# Nanobody loops against a bacterial BRCT domain

The target is a bacterial BRCT domain-containing protein: MTDSVLAFFRQKENQRIIEKLRQAGVRLEEKKTKAKDLPLAGLEFVITGRLDVSPRPEAEVRIKALGGKAGSDVTRKTNYLVVGTDPGSKLARAQSLGTTILSEEEFLKMLKEAEGKSK

The starting binder is a nanobody, numbered sequentially along its chain: QVQLQQSGGGLVQAGGSLRLSCAASGRTSDIYTLGWFRQAPGKEREFVGGIDLRTGFETYADSVRGRFTISRDDAKATVYLQMNSLKPEDTAVYYCATDTYPYFSSKEEYFDIWGQGTQVTVSS

Folding the sequences together gives this model.
């Protein structure tokens, strides 16, 4: 057991404080940007492996259009890992962190439902 | 602060059903996820299933997939765990937990608010 465990907990606690301040409206003077009303606002996705139906650049554009973020690496901020064919080491990291795993089919369904509600 | 109150446990015959309730009170707008965990005697607490309240996406442990279903009543700030086709190995204390972080994780260390636990006993 090393000092990295203590640093991890301190980092987690700092993120909770920041998010709670944001939720309590500390940033309300930015006048409720329209991005916060989007269906995937506040959600971060990471894609690993090859997607068969939606090429990765197209998938990332759809995520961003719905208010989400497309990250390059799995971190504690990652909400969903989208797993295509031949996933690399990101799958193991997601499993270690307990990150929720989406198949491409589940991901596309989520996008389709979010796009239907963005009006 | 958020508080979680559980109800709905008990004794049931194998093959039967139970519905557990987890009612949230306090600043419930701060809740992003709700997870269900269980702990059988002499075993570590394990993830059962969870829901991301922002997307509605549900996830389940393999051992309960197809038998357990999460549902919610937003007006009552309550999440339910419907447990069908119960087996003796489902006997455990069940906990609901929430994480006020914007994460959705199956790892218990990411949940900072826990219900009091409710016993589910499944007899053969």
């Amino acid at each position: 057991m090393t000092d990295s465990v203590l640093a991890f907990f301190r980092q987690k606690e700092n993120q909770r404080i920041i998010e709670k301040l944001r939720q309590a409206g500390v940033r309300l003077e930015e006048k409720k940007t329209k991005a916060k009303d989007l269906p995937l606002a506040g959600l971060e996705f990471v894609i690993t492996g090859r997607l068969d139906v939606s090429p990765r650049p197209e998938a990332e554009v759809r995520i961003k259009a719905l208010g989400g973020k497309a990250g390059s690496d799995v971190t504690r901020k990652t909400n969903y890992l989208v797993v295509g064919t031949d996933p690399g080491s990101k799958l193991a990291r997601a499993q270690s962190l307990g990150t929720t795993i989406l198949s491409e089919e589940e991901f596309l369904k989520m996008l389709k439902e979010a796009e239907g509600k963005s009006k | 602060q958020v508080q979680l109150q559980q109800s709905g446990g008990g004794l049931v015959q194998a093959g039967g059903s139970l519905r557990l309730s987890c009612a949230a009170s306090g600043r419930t707008s701060d809740i992003y996820t709700l997870g269900w965990f269980r702990q059988a005697p002499g075993k570590e607490r394990e993830f059962v299933g969870g829901i991301d309240l922002r997307t509605g996406f549900e996830t389940y442990a393999d051992s309960v997939r197809g038998r357990f279903t999460i549902s919610r009543d937003d007006a009552k700030a309550t999440v339910y765990l419907q447990m069908n086709s119960l087996k003796p190995e489902d006997t455990a204390v069940y906990y609901c937990a929430t994480d006020t972080y914007p994460y959705f994780s199956s790892k218990e260390e990411y949940f900072d608010i826990w219900g009091q636990g409710t016993q589910v006993t499944v007899s053969s």

All structures here are modelled, and every verdict on binding is a prediction drawn from them, not a measurement.

## CDR3 and its neighbours

Round 1. With the starting binder as the reference, what do the CDR3 swaps Tyr103Asp and Lys107Asn do?

Result: The variant ranks worse, with no dependable pose. Tyr103 originally lies against target Arg76 and Lys77, and Lys107 against target Leu97 and Gly98. Aspartate might seem to suit those basic residues, but both new side chains are short and polar, and probably offer too little packing surface.

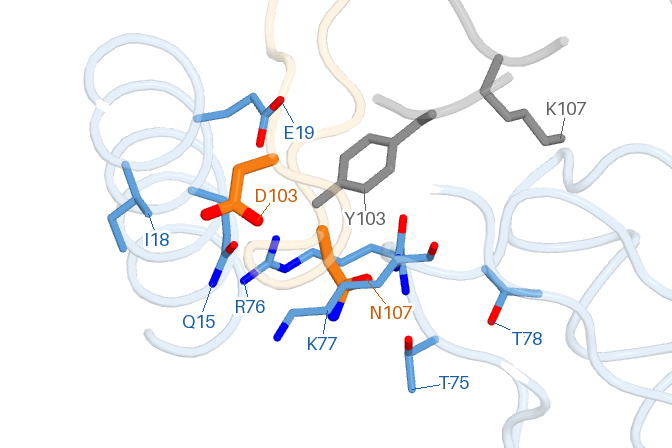
Tyr103Asp and Lys107Asn, overlaid on the earlier pose near target Arg76 and Lys77, with old side chains gray, new ones orange and target residues blue. The close-ups each come from a single predicted structure, whose polar contacts are dashed; the text follows the consensus of the predictions, so the two can differ.

Round 2. How does Thr55Val in CDR2 fare alongside Tyr103Leu and Ser105Asn in CDR3?

Result: It ranks better and becomes the reference. Val55 gives up threonine's contacts with target Tyr80, hydrogen bond included, but stays against target Met110, a suitably nonpolar partner. Leu103 keeps the Arg76 and Lys77 contacts and adds a backbone hydrogen bond to target Asn79. Asn105 bonds to the target backbone at Leu97 and Gly98, as serine does, and also rests on Gly98. The pose shifts, and binder Lys107 gains a bond to the backbone of target Ser96. No single swap can claim the gain.

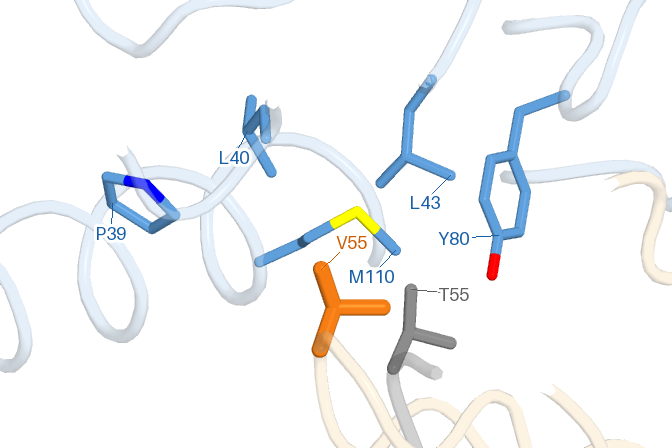
Thr55Val with target Leu43, Tyr80 and Met110.

Round 3. What happens with Phe104Ile and Lys107Val, both in CDR3?

Result: The pair underperforms badly in silico, and its placement is uncertain. In the reference, Phe104 touches target Tyr80 and Thr100 and bonds to Thr100 through its backbone, while Lys107 reaches target Ser96, Leu97 and Gly98. Both replacements branch next to the backbone, which may distort the loop.

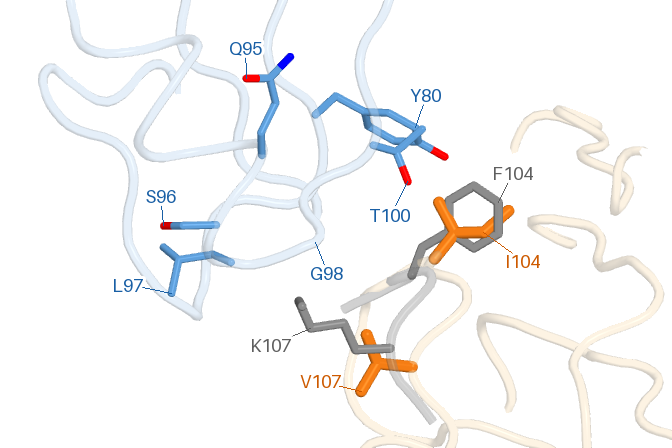
Phe104Ile and Lys107Val with target Tyr80, Ser96, Leu97, Gly98 and Thr100.

## CDR2 and the loops around it

Round 4. How does the binder respond to Phe57Leu in CDR2 with Thr100Ile in CDR3?

Result: It ranks far worse, without a reliable pose. Binder Thr100 has no lasting target contact, whereas Phe57 covers target Tyr80, Thr100, Leu102, Glu106 and Met110. Leucine is hydrophobic too, but plausibly too small for this broad patch.

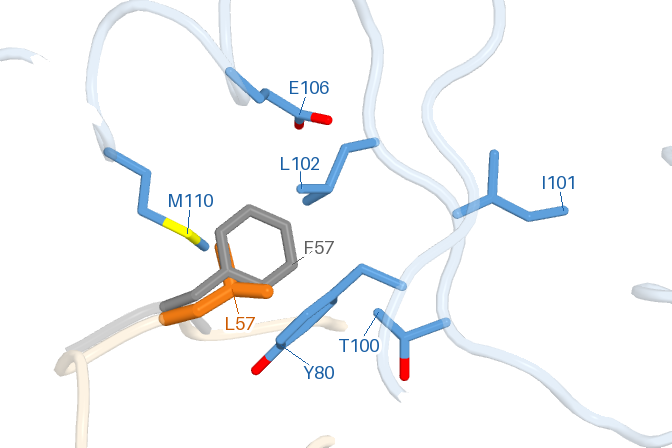
Phe57Leu with target Tyr80, Thr100, Leu102, Glu106 and Met110.

Round 5. What about prolines in CDR1 and CDR2, Tyr32Pro and Phe57Pro?

Result: They rank far worse, and the model cannot settle on a complex. Tyr32 has no persistent contact to lose, but Pro57 removes the ring covering the Tyr80 patch. Either proline could also bend its loop out of shape.

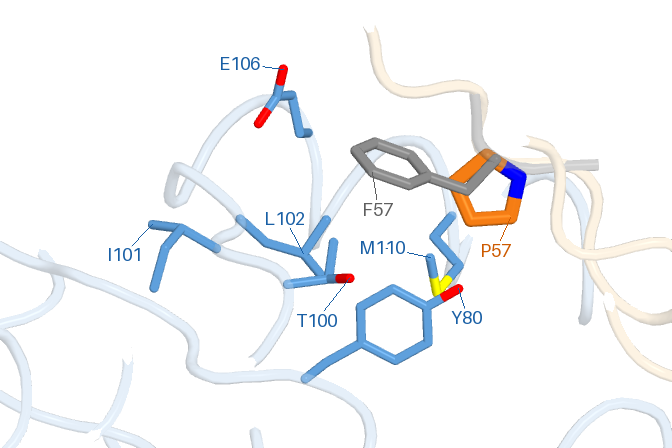
Phe57Pro, overlaid on the earlier pose, with target Tyr80, Leu102 and Met110.

Round 6. Where do Tyr32Phe in CDR1 and Tyr101Asn and Pro102Val in CDR3 leave the design?

Result: It ranks about level, so the reference stays. Binder positions 32 and 101 make no regular contact before or after. Val102 keeps proline's backbone hydrogen bond to target Asn79, though Leu103 loses its own. A backbone bond needs no particular side chain, which may explain the tolerance.

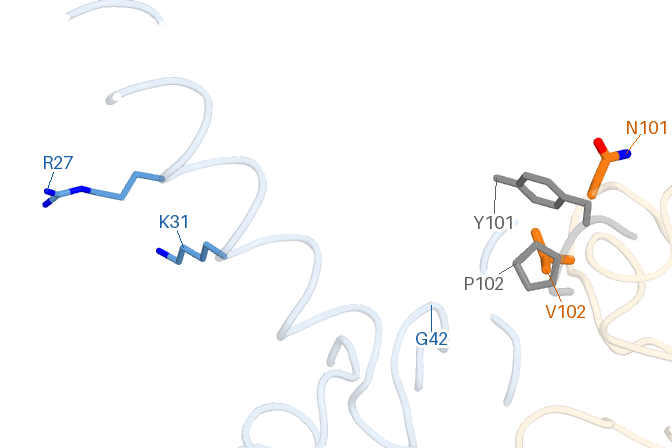
Pro102Val and Tyr101Asn with target Arg27, Lys31 and Gly42.

Round 7. What does Asp52Tyr do alone in CDR2?

Result: This swap ranks far worse, leaving no trustworthy pose. Asp52 sits against target Tyr80 and hydrogen-bonds to it. A bulky ring probably cannot reproduce the compact carboxylate's geometry.

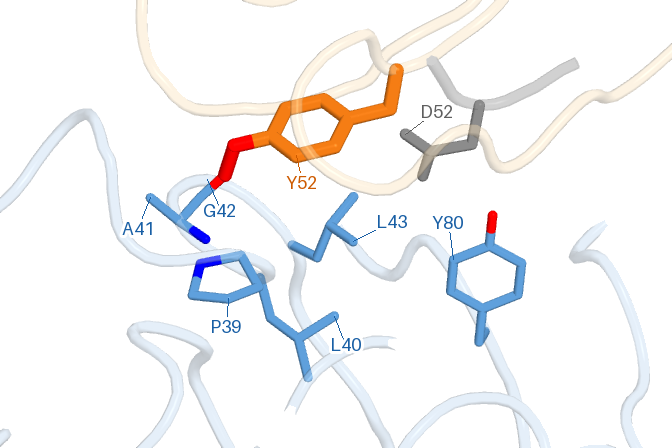
Asp52Tyr with target Pro39, Leu40, Leu43 and Tyr80.

Round 8. How do Phe57Met in CDR2 and Tyr110Val in CDR3 compare with the reference?

Result: They underperform by a wide margin in silico, with no clear docking position. Tyr110 only grazes target Arg76 and Leu97, so suspicion falls more on position 57, where flexible methionine lacks phenylalanine's flat face.

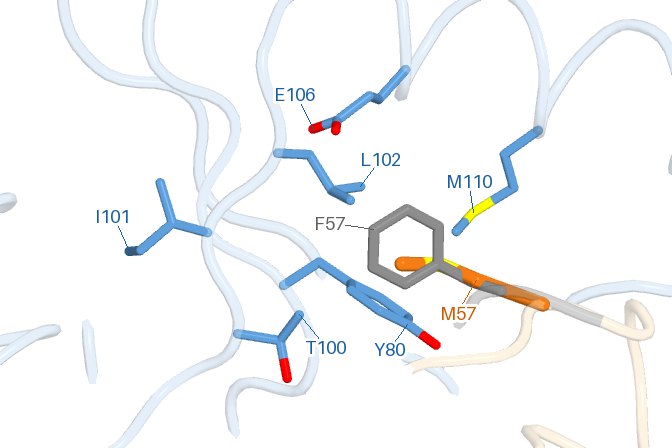
Phe57Met with target Tyr80, Thr100, Leu102 and Met110.

## The loops facing target Tyr80 and Gly98

Round 9. What follows from Tyr32Asp in CDR1 with Leu103Asp and Phe104Val in CDR3?

Result: The design ranks far worse and cannot be placed with confidence. The swaps remove Leu103's packing against target Arg76 and Lys77 and Phe104's against Tyr80 and Thr100. As in round 1, opposite charge at 103 does not appear to replace nonpolar surface, though the other swaps cloud that reading.

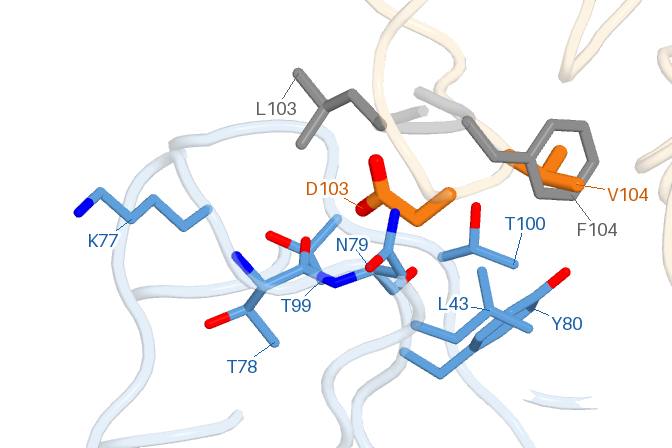
Leu103Asp and Phe104Val, overlaid on the earlier pose, with target Lys77, Asn79, Tyr80 and Thr100.

Round 10. What is the effect of one swap per CDR: Tyr32Phe, Arg54Val and Asn105Ala?

Result: The trio ranks far worse, with no convincing pose. Phe32 is tolerated in round 6, and Arg54 merely brushes target Pro39 and Gly42. The likeliest cause is Ala105, whose methyl group cannot hydrogen-bond to the target backbone at Leu97 and Gly98.

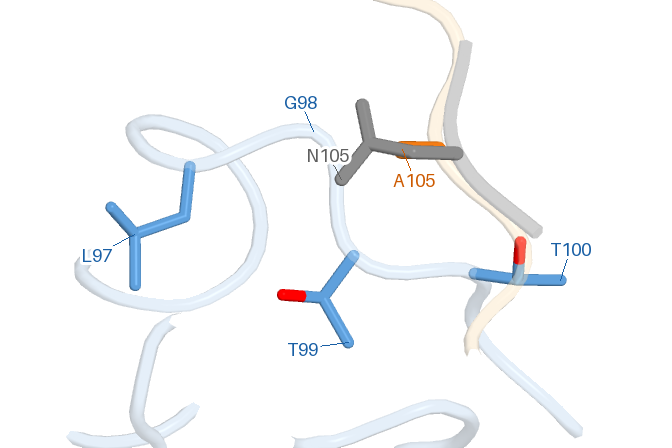
Asn105Ala, overlaid on the earlier pose, with target Leu97 and Gly98.

Round 11. How do Asp52Glu in CDR2 and Phe104Tyr in CDR3 perform?

Result: In silico they underperform severely, and the pose is unresolved. Both original residues touch target Tyr80. An extra methylene may misplace the acid, or an added hydroxyl may crowd the contact. Chemically similar swaps can still be costly.

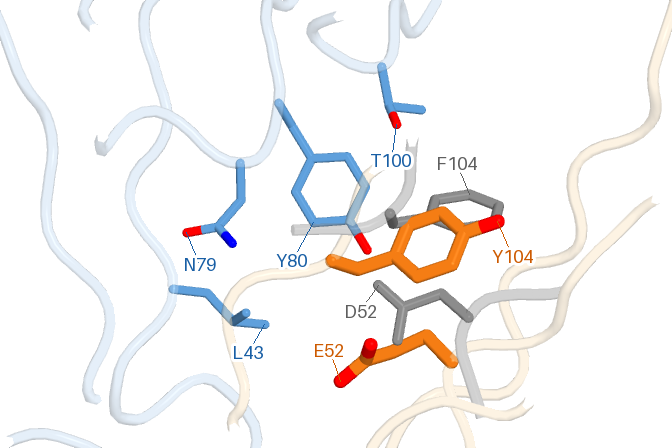
Asp52Glu and Phe104Tyr with target Leu43, Asn79, Tyr80 and Thr100.

Round 12. What comes of Phe57Val in CDR2 with Tyr101Leu and Ser106Asn in CDR3?

Result: The variant ranks far worse, again lacking a credible pose. Tyr101 has no stable contact, and Ser106 pairs with target Gly98 backbone to backbone, which asparagine could in principle preserve. Valine's poor coverage of the Phe57 patch is the simplest explanation.

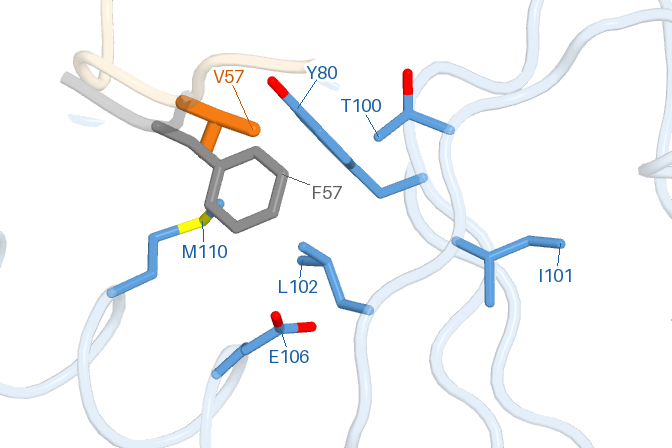
Phe57Val with target Tyr80, Leu102 and Met110.

Round 13. And two leucines, Tyr32Leu in CDR1 and Phe104Leu in CDR3?

Result: This design ranks far better and takes over as the reference. Position 32 still has no consistent contact. Leu104 keeps the backbone bond to target Thr100 but loses the ring's packing there and on Tyr80.

Nearby, binder Thr59 now meets target Thr100, and Ser106 adds a bond to the Gly98 backbone. Leu103 trades its Lys77 contact and Asn79 bond for packing against Asn79, and Lys107 releases Ser96. Leucine, smaller than phenylalanine and branched farther out than isoleucine or valine, may let the loop settle. Still, the contacts do not clearly explain so large a gain, and Leu32 may contribute.

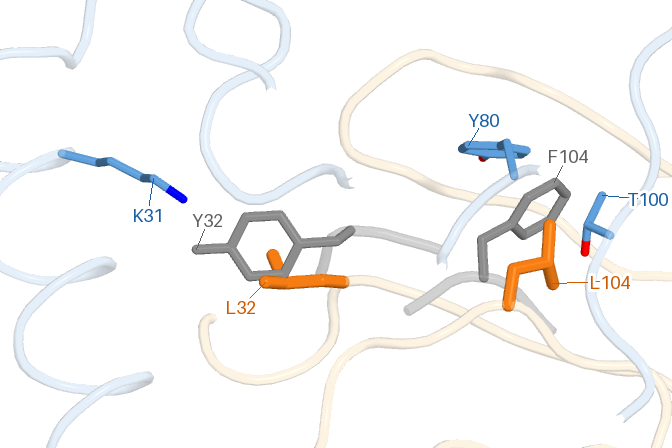
Phe104Leu and Tyr32Leu with target Lys31, Tyr80 and Thr100.

## Side chains and backbone across the CDRs

Round 14. How does Phe57His in CDR2 do with Thr100Glu in CDR3?

Result: It ranks worse. The pose shifts, and His57 holds target Tyr80, Leu102 and Met110 but loses Thr100 and Glu106. Binder position 100 remains without a firm contact. A smaller, more polar ring seems to do only part of phenylalanine's job.

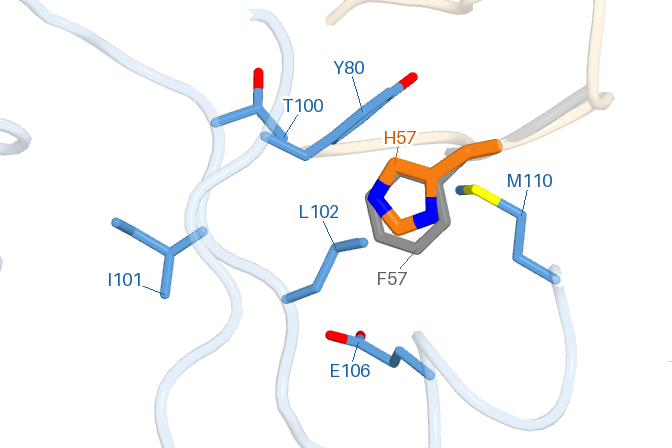
Phe57His with target Tyr80, Thr100, Leu102, Glu106 and Met110.

Round 15. What does Asn105Leu change by itself in CDR3?

Result: The binder ranks far worse, with no secure pose. Leucine resembles asparagine in size but cannot make its hydrogen bonds to the target backbone at Leu97 and Gly98. With serine and asparagine accepted and alanine in a losing design, polarity looks decisive.

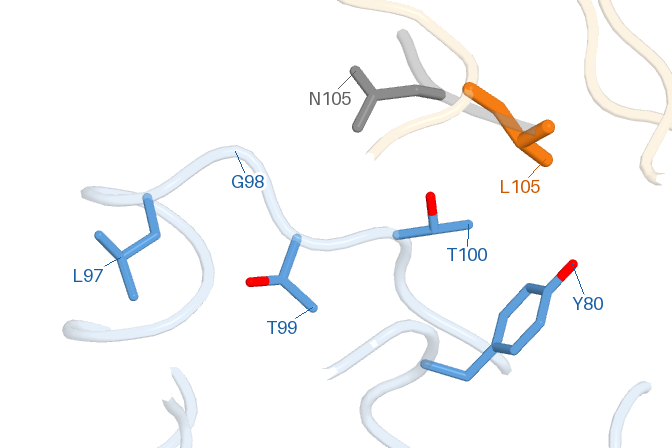
Asn105Leu with target Leu97, Gly98 and Thr100.

Round 16. Where does the lone CDR3 swap Pro102Gly land?

Result: It outperforms the reference in silico and replaces it. By now Pro102 only skims target Asn79, while Gly102 restores the backbone hydrogen bond. Proline and valine both make that bond in earlier designs, so glycine's flexibility probably helps this particular loop reach it.

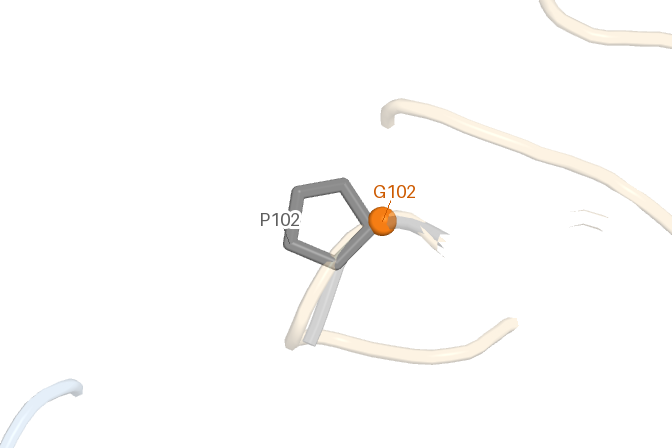
Pro102Gly, with the old binder overlaid on the new pose and no target residue close enough to draw.

Round 17. What does Asp30Glu do in CDR1?

Result: The ranking is essentially unchanged, and the reference stands. The pose shifts, but neither acid keeps a contact with the target.

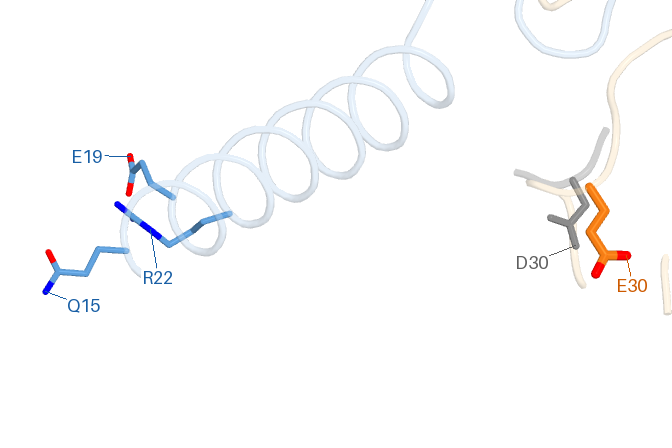
Asp30Glu with target Gln15, Glu19 and Arg22.

## What this target wants from a binder

The best design comes from round 16 and carries Tyr32Leu, Thr55Val, Pro102Gly, Tyr103Leu, Phe104Leu and Ser105Asn. It ranks far better than the start, with a confidently predicted interface.

Its sequence is: QVQLQQSGGGLVQAGGSLRLSCAASGRTSDILTLGWFRQAPGKEREFVGGIDLRVGFETYADSVRGRFTISRDDAKATVYLQMNSLKPEDTAVYYCATDTYGLLNSKEEYFDIWGQGTQVTVSS

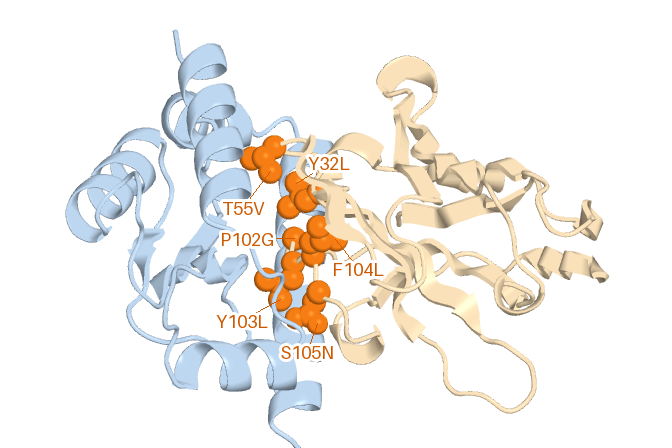
The final complex, with the target pale blue, the binder pale orange and side chains that differ from the start as orange spheres.

In CDR2, the predictions favor a short acid at 52 to bond with target Tyr80 and a broad nonpolar ring at 57 to cover Tyr80, Leu102 and Met110. Val55 also suits Met110.

In CDR3, they favor hydrogen bonds along the target's loops: Gly102 to Asn79, Leu104 to Thr100, Ser106 to Gly98, and a small polar side chain at 105 to the Leu97 and Gly98 backbone. Leu103 supplies packing against target Lys77 and Asn79, and the long Lys107 lies on Leu97 and Gly98.

The clearest things to avoid are a bulky ring at 52 and a nonpolar side chain at 105. Evidence from combined swaps also argues against glutamate at 52, smaller replacements for Phe57, aspartate at 103, isoleucine, valine or tyrosine at 104, and shortening Lys107.